# Side-chain edits in a minibinder against a hemerythrin domain-containing protein

Covering a surface where hydrophobic and acidic side chains lie together poses a chemical conflict: a binder must exclude water from the former without leaving the latter buried and unpaired. Such a site, formed by helices and flanking loops, was presented by a hemerythrin domain-containing protein from a Vulcanimicrobiota bacterium. Nothing was assayed, and all structures and effects on binding were computed.

Target sequence: MQIDTTLLPARGNDAAEILRNDHNVIKSLLRDLTTASGSQRQRVMEQLKGVLTIHNATEENLVYPALNKVAGSKMEADHLYHETAEADVLLFELDSMLKESDSSDFGAKAEKFQKAVLAHIDEEENKALPRLQENADPEKARALTESVREFRNALHFETTAV

Starting binder: MDKLDKTEKIREVLEDYFDSRFSDYKEYRKNNDDDDDDDEEKLKEPQKKHNKKFMEVIEKLLE

Folding the sequences together gives this model.
């Protein structure tokens, strides 16, 4: 597997905007996955594996710990951790099906995967991120943004900008 | 370590992070019904372990 780290350039003025822009990339790849056939499935899966690895690592190691420190948010943070792990399970099942040339259930599982990830994104954008933004003081919000940028810059390599 | 070597090292770390999660999580579905599984605890400890290991390696590379 070759992970392409250039698909998530960490665009945004703050952590929430960076994650929302990540989500737009993920949504586009999920649409591609559910409509793909043949060799297109393999290509889109390699992109999703890289994108979700980087995006979920950002959330699980930087964003969800910050949310967990917001009063009354522990249960929501725990739920979001669980959802990223379950999404990974579905991703790995789809990847195994391609490696074993098993296409019999791929379409149905890809749609289940898309539904799960879209629901997770919706919860983050409409509930968790607003709560984090409304309840973090400006200093902590800036520190989180700086941590996300530093982490993402470390993982991002400029290869070819074409 | 020059820039190209560091880039390849970080890519390797990301791939190891993916592969270790792949190895542990694929057994989760073989042992559980995925439609009715509310077993949050079975995924929680592997998730913590992989994240801790990954962040320790990444932080060492970034100094």
């Amino acid at each position: 597997m070759q992970i392409d780290t250039t698909l998530l350039p960490a665009r945004g003025n703050d952590a929430a905007e960076i994650l929302r822009n990540d989500h737009n990339v993920i949504k586009s790849l999920l649409r591609d996955l559910t409509t793909a056939s043949g060799s297109q499935r393999q290509r889109v899966m390699e992109q999703l594996k890289g994108v979700l690895t980087i995006h979920n690592a950002t959330e699980e190691n930087l964003v969800y710990p910050a949310l967990n420190k917001v009063a009354g948010s522990k249960m929501e943070a725990d739920h979001l951790y669980h959802e990223t792990a379950e999404a990974d399970v579905l991703l790995f099942e789809l990847d195994s099906m391609l490696k074993e040339s098993d296409s019999s259930d791929f379409g149905a599982k890809a749609e289940k995967f898309q539904k799960a990830v879209l629901a997770h994104i919706d919860e983050e954008e409409n509930k968790a991120l607003p709560r984090l933004q409304e309840n973090a003081d400006p200093e902590k919000a800036r520190a989180l943004t700086e941590s996300v940028r530093e982490f993402r810059n470390a993982l991002h390599f400029e290869t070819t900008a074409v | 370590m020059d820039k190209l070597d560091k880039t390849e090292k970080i890519r390797e770390v990301l791939e190891d992070y993916f592969d270790s999660r792949f190895s542990d999580y694929k057994e989760y579905r073989k042992n559980n019904d995925d439609d009715d599984d509310d077993d949050e605890e079975k995924l929680k400890e592997p998730q913590k372990k992989h994240n801790k290991k990954f962040m320790e390696v990444i932080e060492k590379l970034l100094e």

The 63-residue binder met the target with two helices. Each mutant was made from, and compared with, the best design so far, termed the reference.

## Glu15Gly

Glu15, in the binder's first helix, lay against target Met1 and Ile3. Introduced into this binder, Glu15Gly was predicted to improve binding, and the mutant became the reference. Glycine only grazed those residues, but binder Lys3, Thr7 and Arg11 gained contacts with target Phe157, Leu155 and Thr5, respectively. Removing a carboxylate from hydrophobic surroundings may have let the helix settle against the loops.

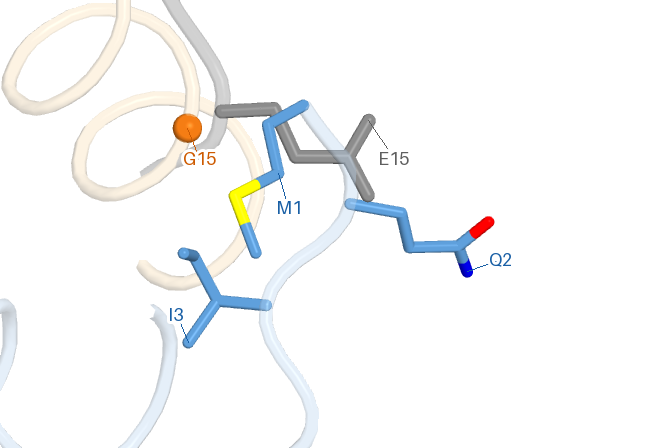
Glu15Gly beside target Met1, Gln2 and Ile3, with the old side chain gray, the new one orange and target residues blue. Here and below, any dashes link polar atoms that lie close in one sampled model; the discussion ignores those that don't recur across predictions.

## Tyr25Leu

Binder Tyr25, further along that helix, covered target Ala85, Asp88, Val89 and Phe92. With Tyr25Leu, predicted binding deteriorated sharply. No reliable bound arrangement emerged, so new contacts could not be assigned. Leucine, although hydrophobic, probably lacked the reach and flat face needed to span this patch.

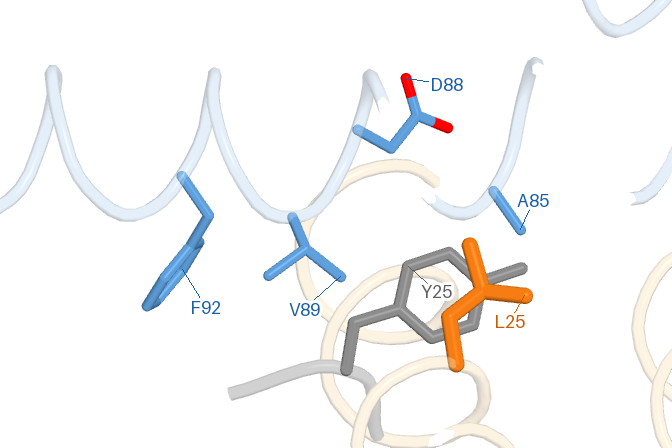
Tyr25Leu with target Ala85, Asp88, Val89 and Phe92.

## Arg11Gly

Binder Arg11 hydrogen-bonded to target Thr5 and the Leu155 backbone, and formed a salt bridge with Glu158. When the binder carried Arg11Gly, its predicted affinity fell steeply. A backbone hydrogen bond to target Ile3 replaced these interactions. In this setting, the arginine had probably helped tether the helix to both terminal regions of the target.

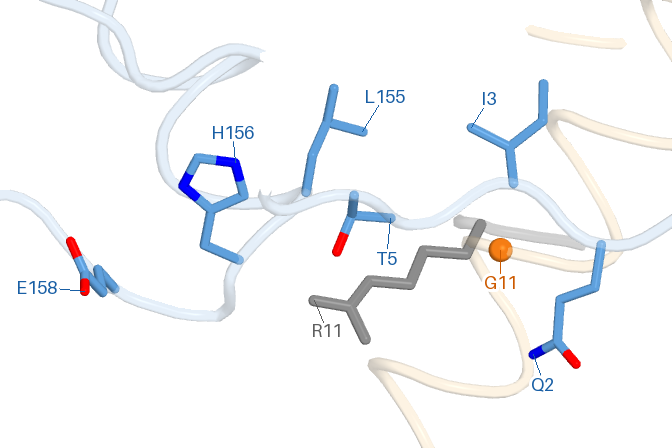
Arg11Gly with target Ile3, Thr5, Leu155 and Glu158.

## Tyr17Gly + Leu62Ile

Binder Tyr17 rested on target Ala57, while Leu62, ending the second helix, touched target Glu150 and Phe151. Together, the edits were a predicted setback. Gly17 made no lasting contact, Ile62 retained only Glu150, and binder Ile58 also left Phe151. Lost packing at either site, or a helix loosened by glycine, could have been responsible.

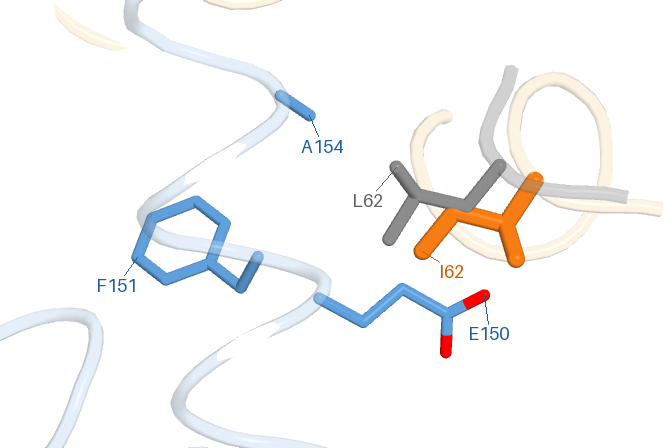
Leu62Ile with target Glu150, Phe151 and Ala154.

## Met55His

Met55, in the binder's second helix, lay against target Asn61. Under Met55His, modelled binding deteriorated greatly relative to the reference. Histidine scarcely reached Asn61, and binder Asn51 lost its hydrogen bond to target Glu60. A rigid polar ring apparently fitted less well than flexible methionine.

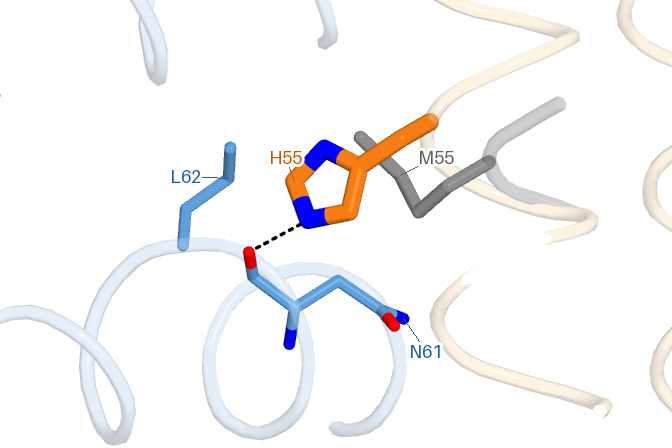
Met55His with target Asn61 and Leu62.

## Arg11Gly + Arg29Lys

Binder Arg11 linked target Thr5, Leu155 and Glu158, and binder Arg29 lay on target Val89 while pairing with Glu93. With both edits, expected affinity dropped markedly. Gly11 again bonded to the target's Ile3 backbone, Lys29 found no stable partner, and binder Thr7 lost its hold on target Ala154 and Leu155. Since Arg11Gly alone had fared similarly, the lysine's contribution was unclear.

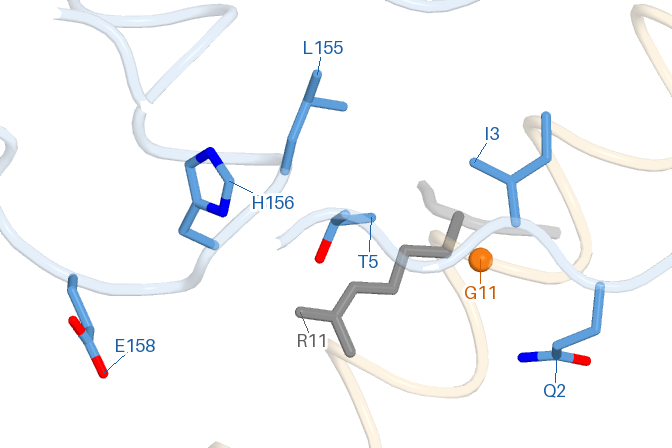
Arg11Gly with target Gln2, Ile3, Thr5 and Leu155.

## Tyr17Trp + Phe22Ala

In the binder's first helix, Tyr17 touched target Ala57 and Phe22 touched target Phe92. The pair was a predicted improvement and became the new reference. Trp17 spread across target Thr53, Asn56, Ala57 and Glu60, while Ala22 still met Phe92, now joined by binder Lys26. The larger indole plausibly covered more of the target helix, and alanine may have eased crowding, but neither edit was examined alone.

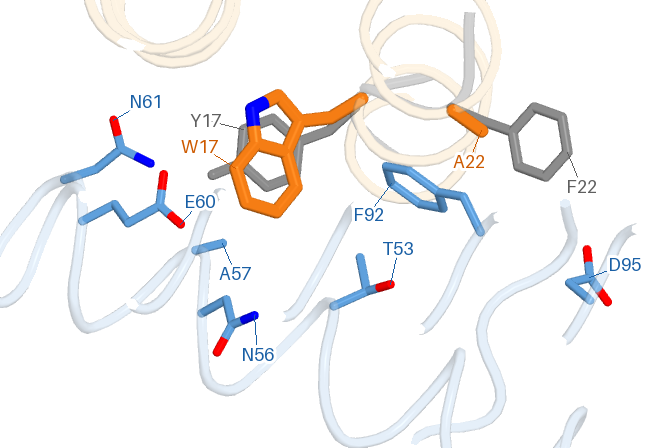
Tyr17Trp + Phe22Ala with target Thr53, Asn56, Ala57, Glu60 and Phe92.

## Thr7Arg + Arg29Lys

Binder Thr7 hydrogen-bonded to the target's Ala154 backbone and contacted Leu155 and Phe157; binder Arg29 rested on target Val89. With these edits, computed binding weakened against the reference. Arg7 lay along target Leu155 to Phe157, bonding to the Phe157 backbone, and Lys29 paired with target Glu93. However, binder Leu4, Arg11 and Leu14 each lost packing, suggesting that the new polar interactions came at the expense of close fit.

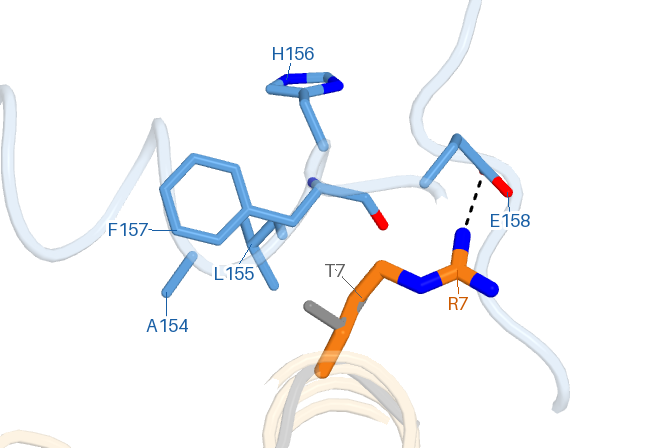
Thr7Arg with target Ala154, Leu155, His156 and Phe157.

## Leu4Ala + Arg21Lys

Binder Leu4 touched target Phe157, and binder Arg21 paired with target Asp88 while lying against Phe92. When the binder carried both edits, its predicted affinity fell. Lys21 preserved both interactions, whereas Ala4 no longer held the target. Reduced cover of Phe157 was a plausible cause, although a cost from the lysine could not be excluded.

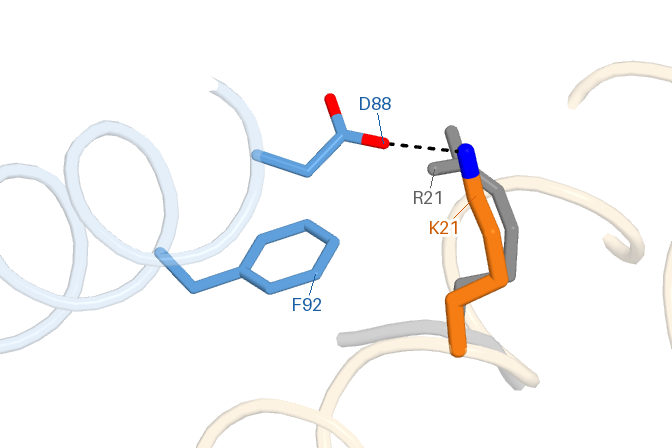
Arg21Lys with target Asp88 and Phe92.

## Phe18His + Arg29Ile

Binder Phe18 sat among target Met1, Lys49, Thr53 and Phe92, and binder Arg29 lay on target Val89. The combination was predicted to be roughly neutral and was not retained. His18 kept the same neighbors and hydrogen-bonded to Thr53, while Ile29 touched Val89 and Glu93. Preserving a ring and an aliphatic contact apparently sufficed, unless opposing effects canceled.

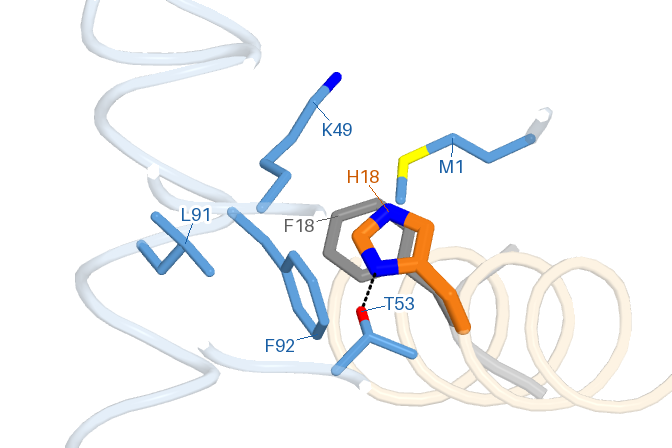
Phe18His with target Met1, Lys49, Thr53 and Phe92.

## Arg21Met

Binder Arg21 combined a salt bridge to target Asp88 with packing against Phe92. With Arg21Met, modelled binding deteriorated severely. Methionine merely brushed Asp88 and no longer lay on Phe92. Because lysine had kept both interactions, a long, positively charged side chain seemed suited to this acid beside an aromatic ring.

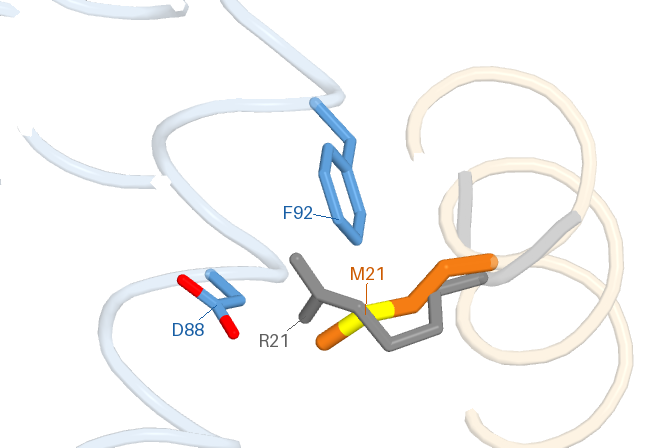
Arg21Met with target Asp88 and Phe92.

## Ala22Ile + Ile58Met

Binder Ala22 touched target Phe92, and Ile58, in the second helix, touched target Phe151. With both replaced, expected affinity fell considerably. Each new residue kept its partner, but binder Phe18, Arg21 and Tyr25 all lost Phe92. Branched isoleucine may have displaced these neighbors, although the earlier phenylalanine had not, and Met58 may have shared responsibility.

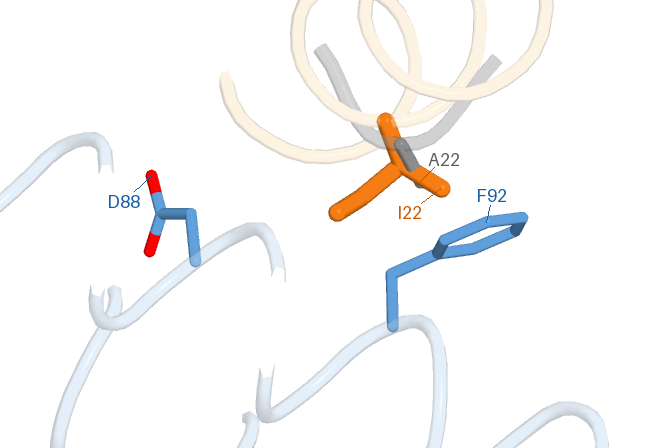
Ala22Ile with target Asp88 and Phe92.

## Arg11Gly + Trp17Tyr

Binder Arg11 bonded to target Thr5 and Leu155, while binder Trp17 covered target Thr53, Asn56, Ala57 and Glu60. These edits together were a large predicted setback. Gly11 only grazed target Met1, Tyr17 kept just Thr53 and Ala57, and binder Leu4 and Thr7 lost contacts with the target's C-terminal region. Looser anchoring and a smaller ring may both have contributed.

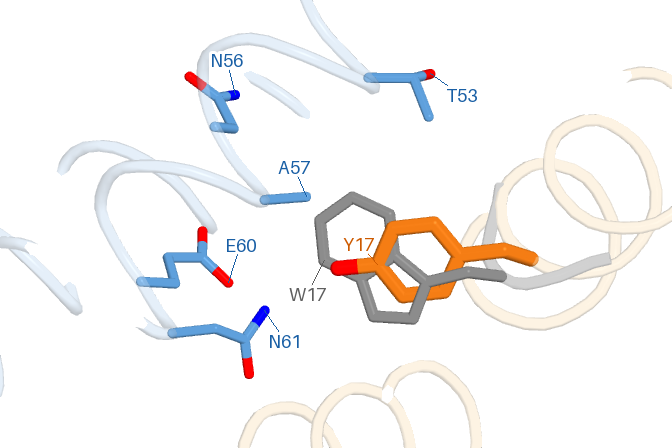
Trp17Tyr with target Thr53, Asn56, Ala57 and Glu60.

## Glu12Gln

Glu12, in the binder's first helix, had no persistent target contact. With Glu12Gln, computed binding held about steady, and the reference stood. Glutamine likewise stayed clear of the target, which probably explained why removing the charge mattered little.

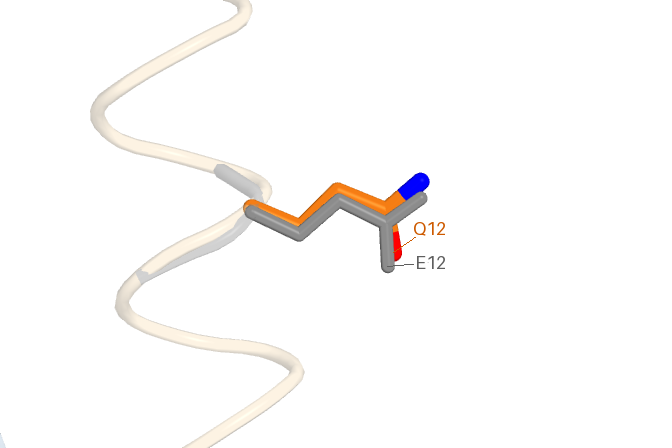
Glu12Gln, with no target residue near enough to be drawn.

## Lys3Asn

Lys3, near the binder's N-terminus, touched target Phe157. When the binder carried Lys3Asn, predicted affinity was essentially unchanged, and the edit was not kept. Asparagine maintained the contact, suggesting that this peripheral position needed neither length nor charge.

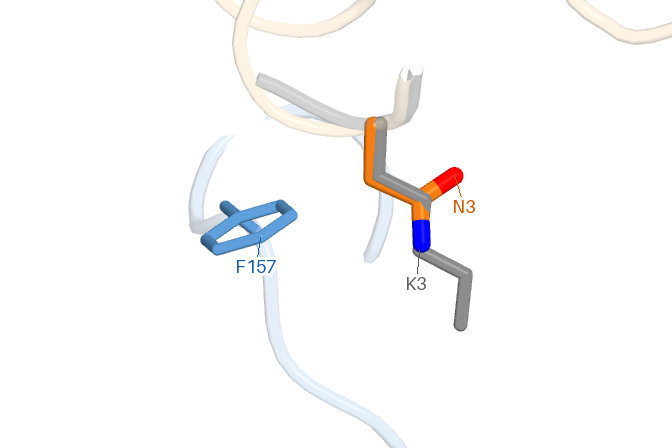
Lys3Asn with target Phe157.

## Arg11Gly + Glu40His

Binder Arg11 engaged target Thr5 and Leu155, and Glu40, in the second helix, touched target His82. Introduced together, the edits were about neutral for predicted binding and were not adopted. Gly11 barely reached target Ile3 and Thr5, while His40 stayed on His82. Histidine may have offset the loss of arginine, but it was never examined alone, and the contacts did not explain the result.

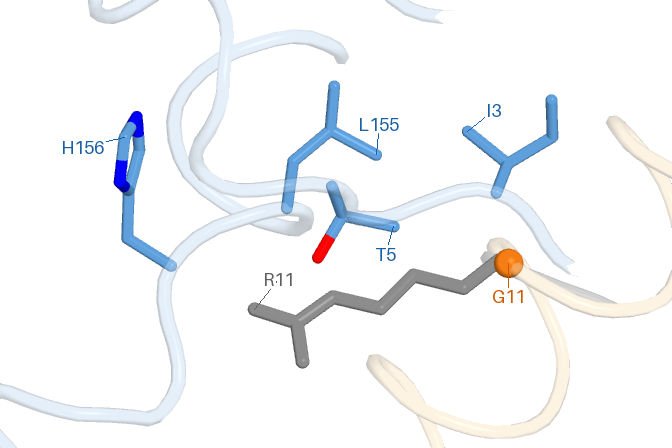
Arg11Gly with target Ile3, Thr5, Leu155 and His156.

## The final design

The best design carried Glu15Gly + Tyr17Trp + Phe22Ala. It was predicted to bind better than the starting binder, with a confidently modelled interface.

Final binder: MDKLDKTEKIREVLGDWFDSRASDYKEYRKNNDDDDDDDEEKLKEPQKKHNKKFMEVIEKLLE

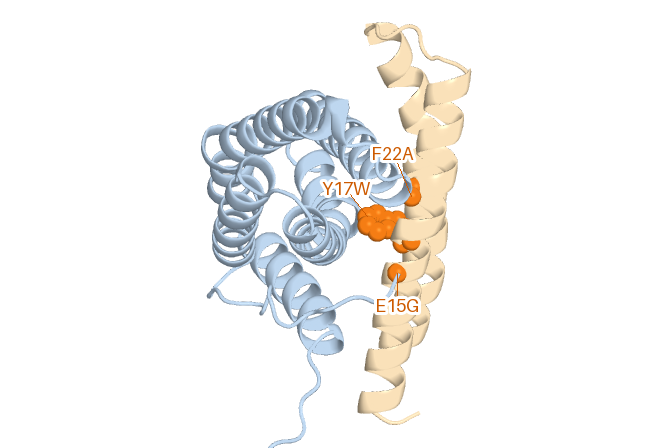
The whole final complex, with the target pale blue, the binder pale orange and side chains differing from the start as orange spheres.

## What the target asked of a binder

Along the binder's first helix, the predictions favored aromatic Tyr25 over target Ala85, Val89 and Phe92, and positively charged Arg21 against target Asp88. They also favored glycine over glutamate at binder position 15 and, as a pair, broad Trp17 with small Ala22. Binder Leu4, Thr7 and Arg11 held the target's terminal regions, although arginine was dispensable in one combination. Binder positions 3 and 12 tolerated polar replacements, and positions 18 and 29 jointly accepted histidine and isoleucine.

On the second helix, the predictions favored flexible Met55 against target Asn61. Binder Gln47 and Asn51 supplied hydrogen bonds to target Glu60, and binder Phe54 and Ile58 covered target Phe151, though their individual importance was not isolated. The predictions argued against leucine at binder position 25, methionine at 21, histidine at 55 and, usually, glycine at 11, and more tentatively against edits that disturbed the packing around target Phe92 and Phe157.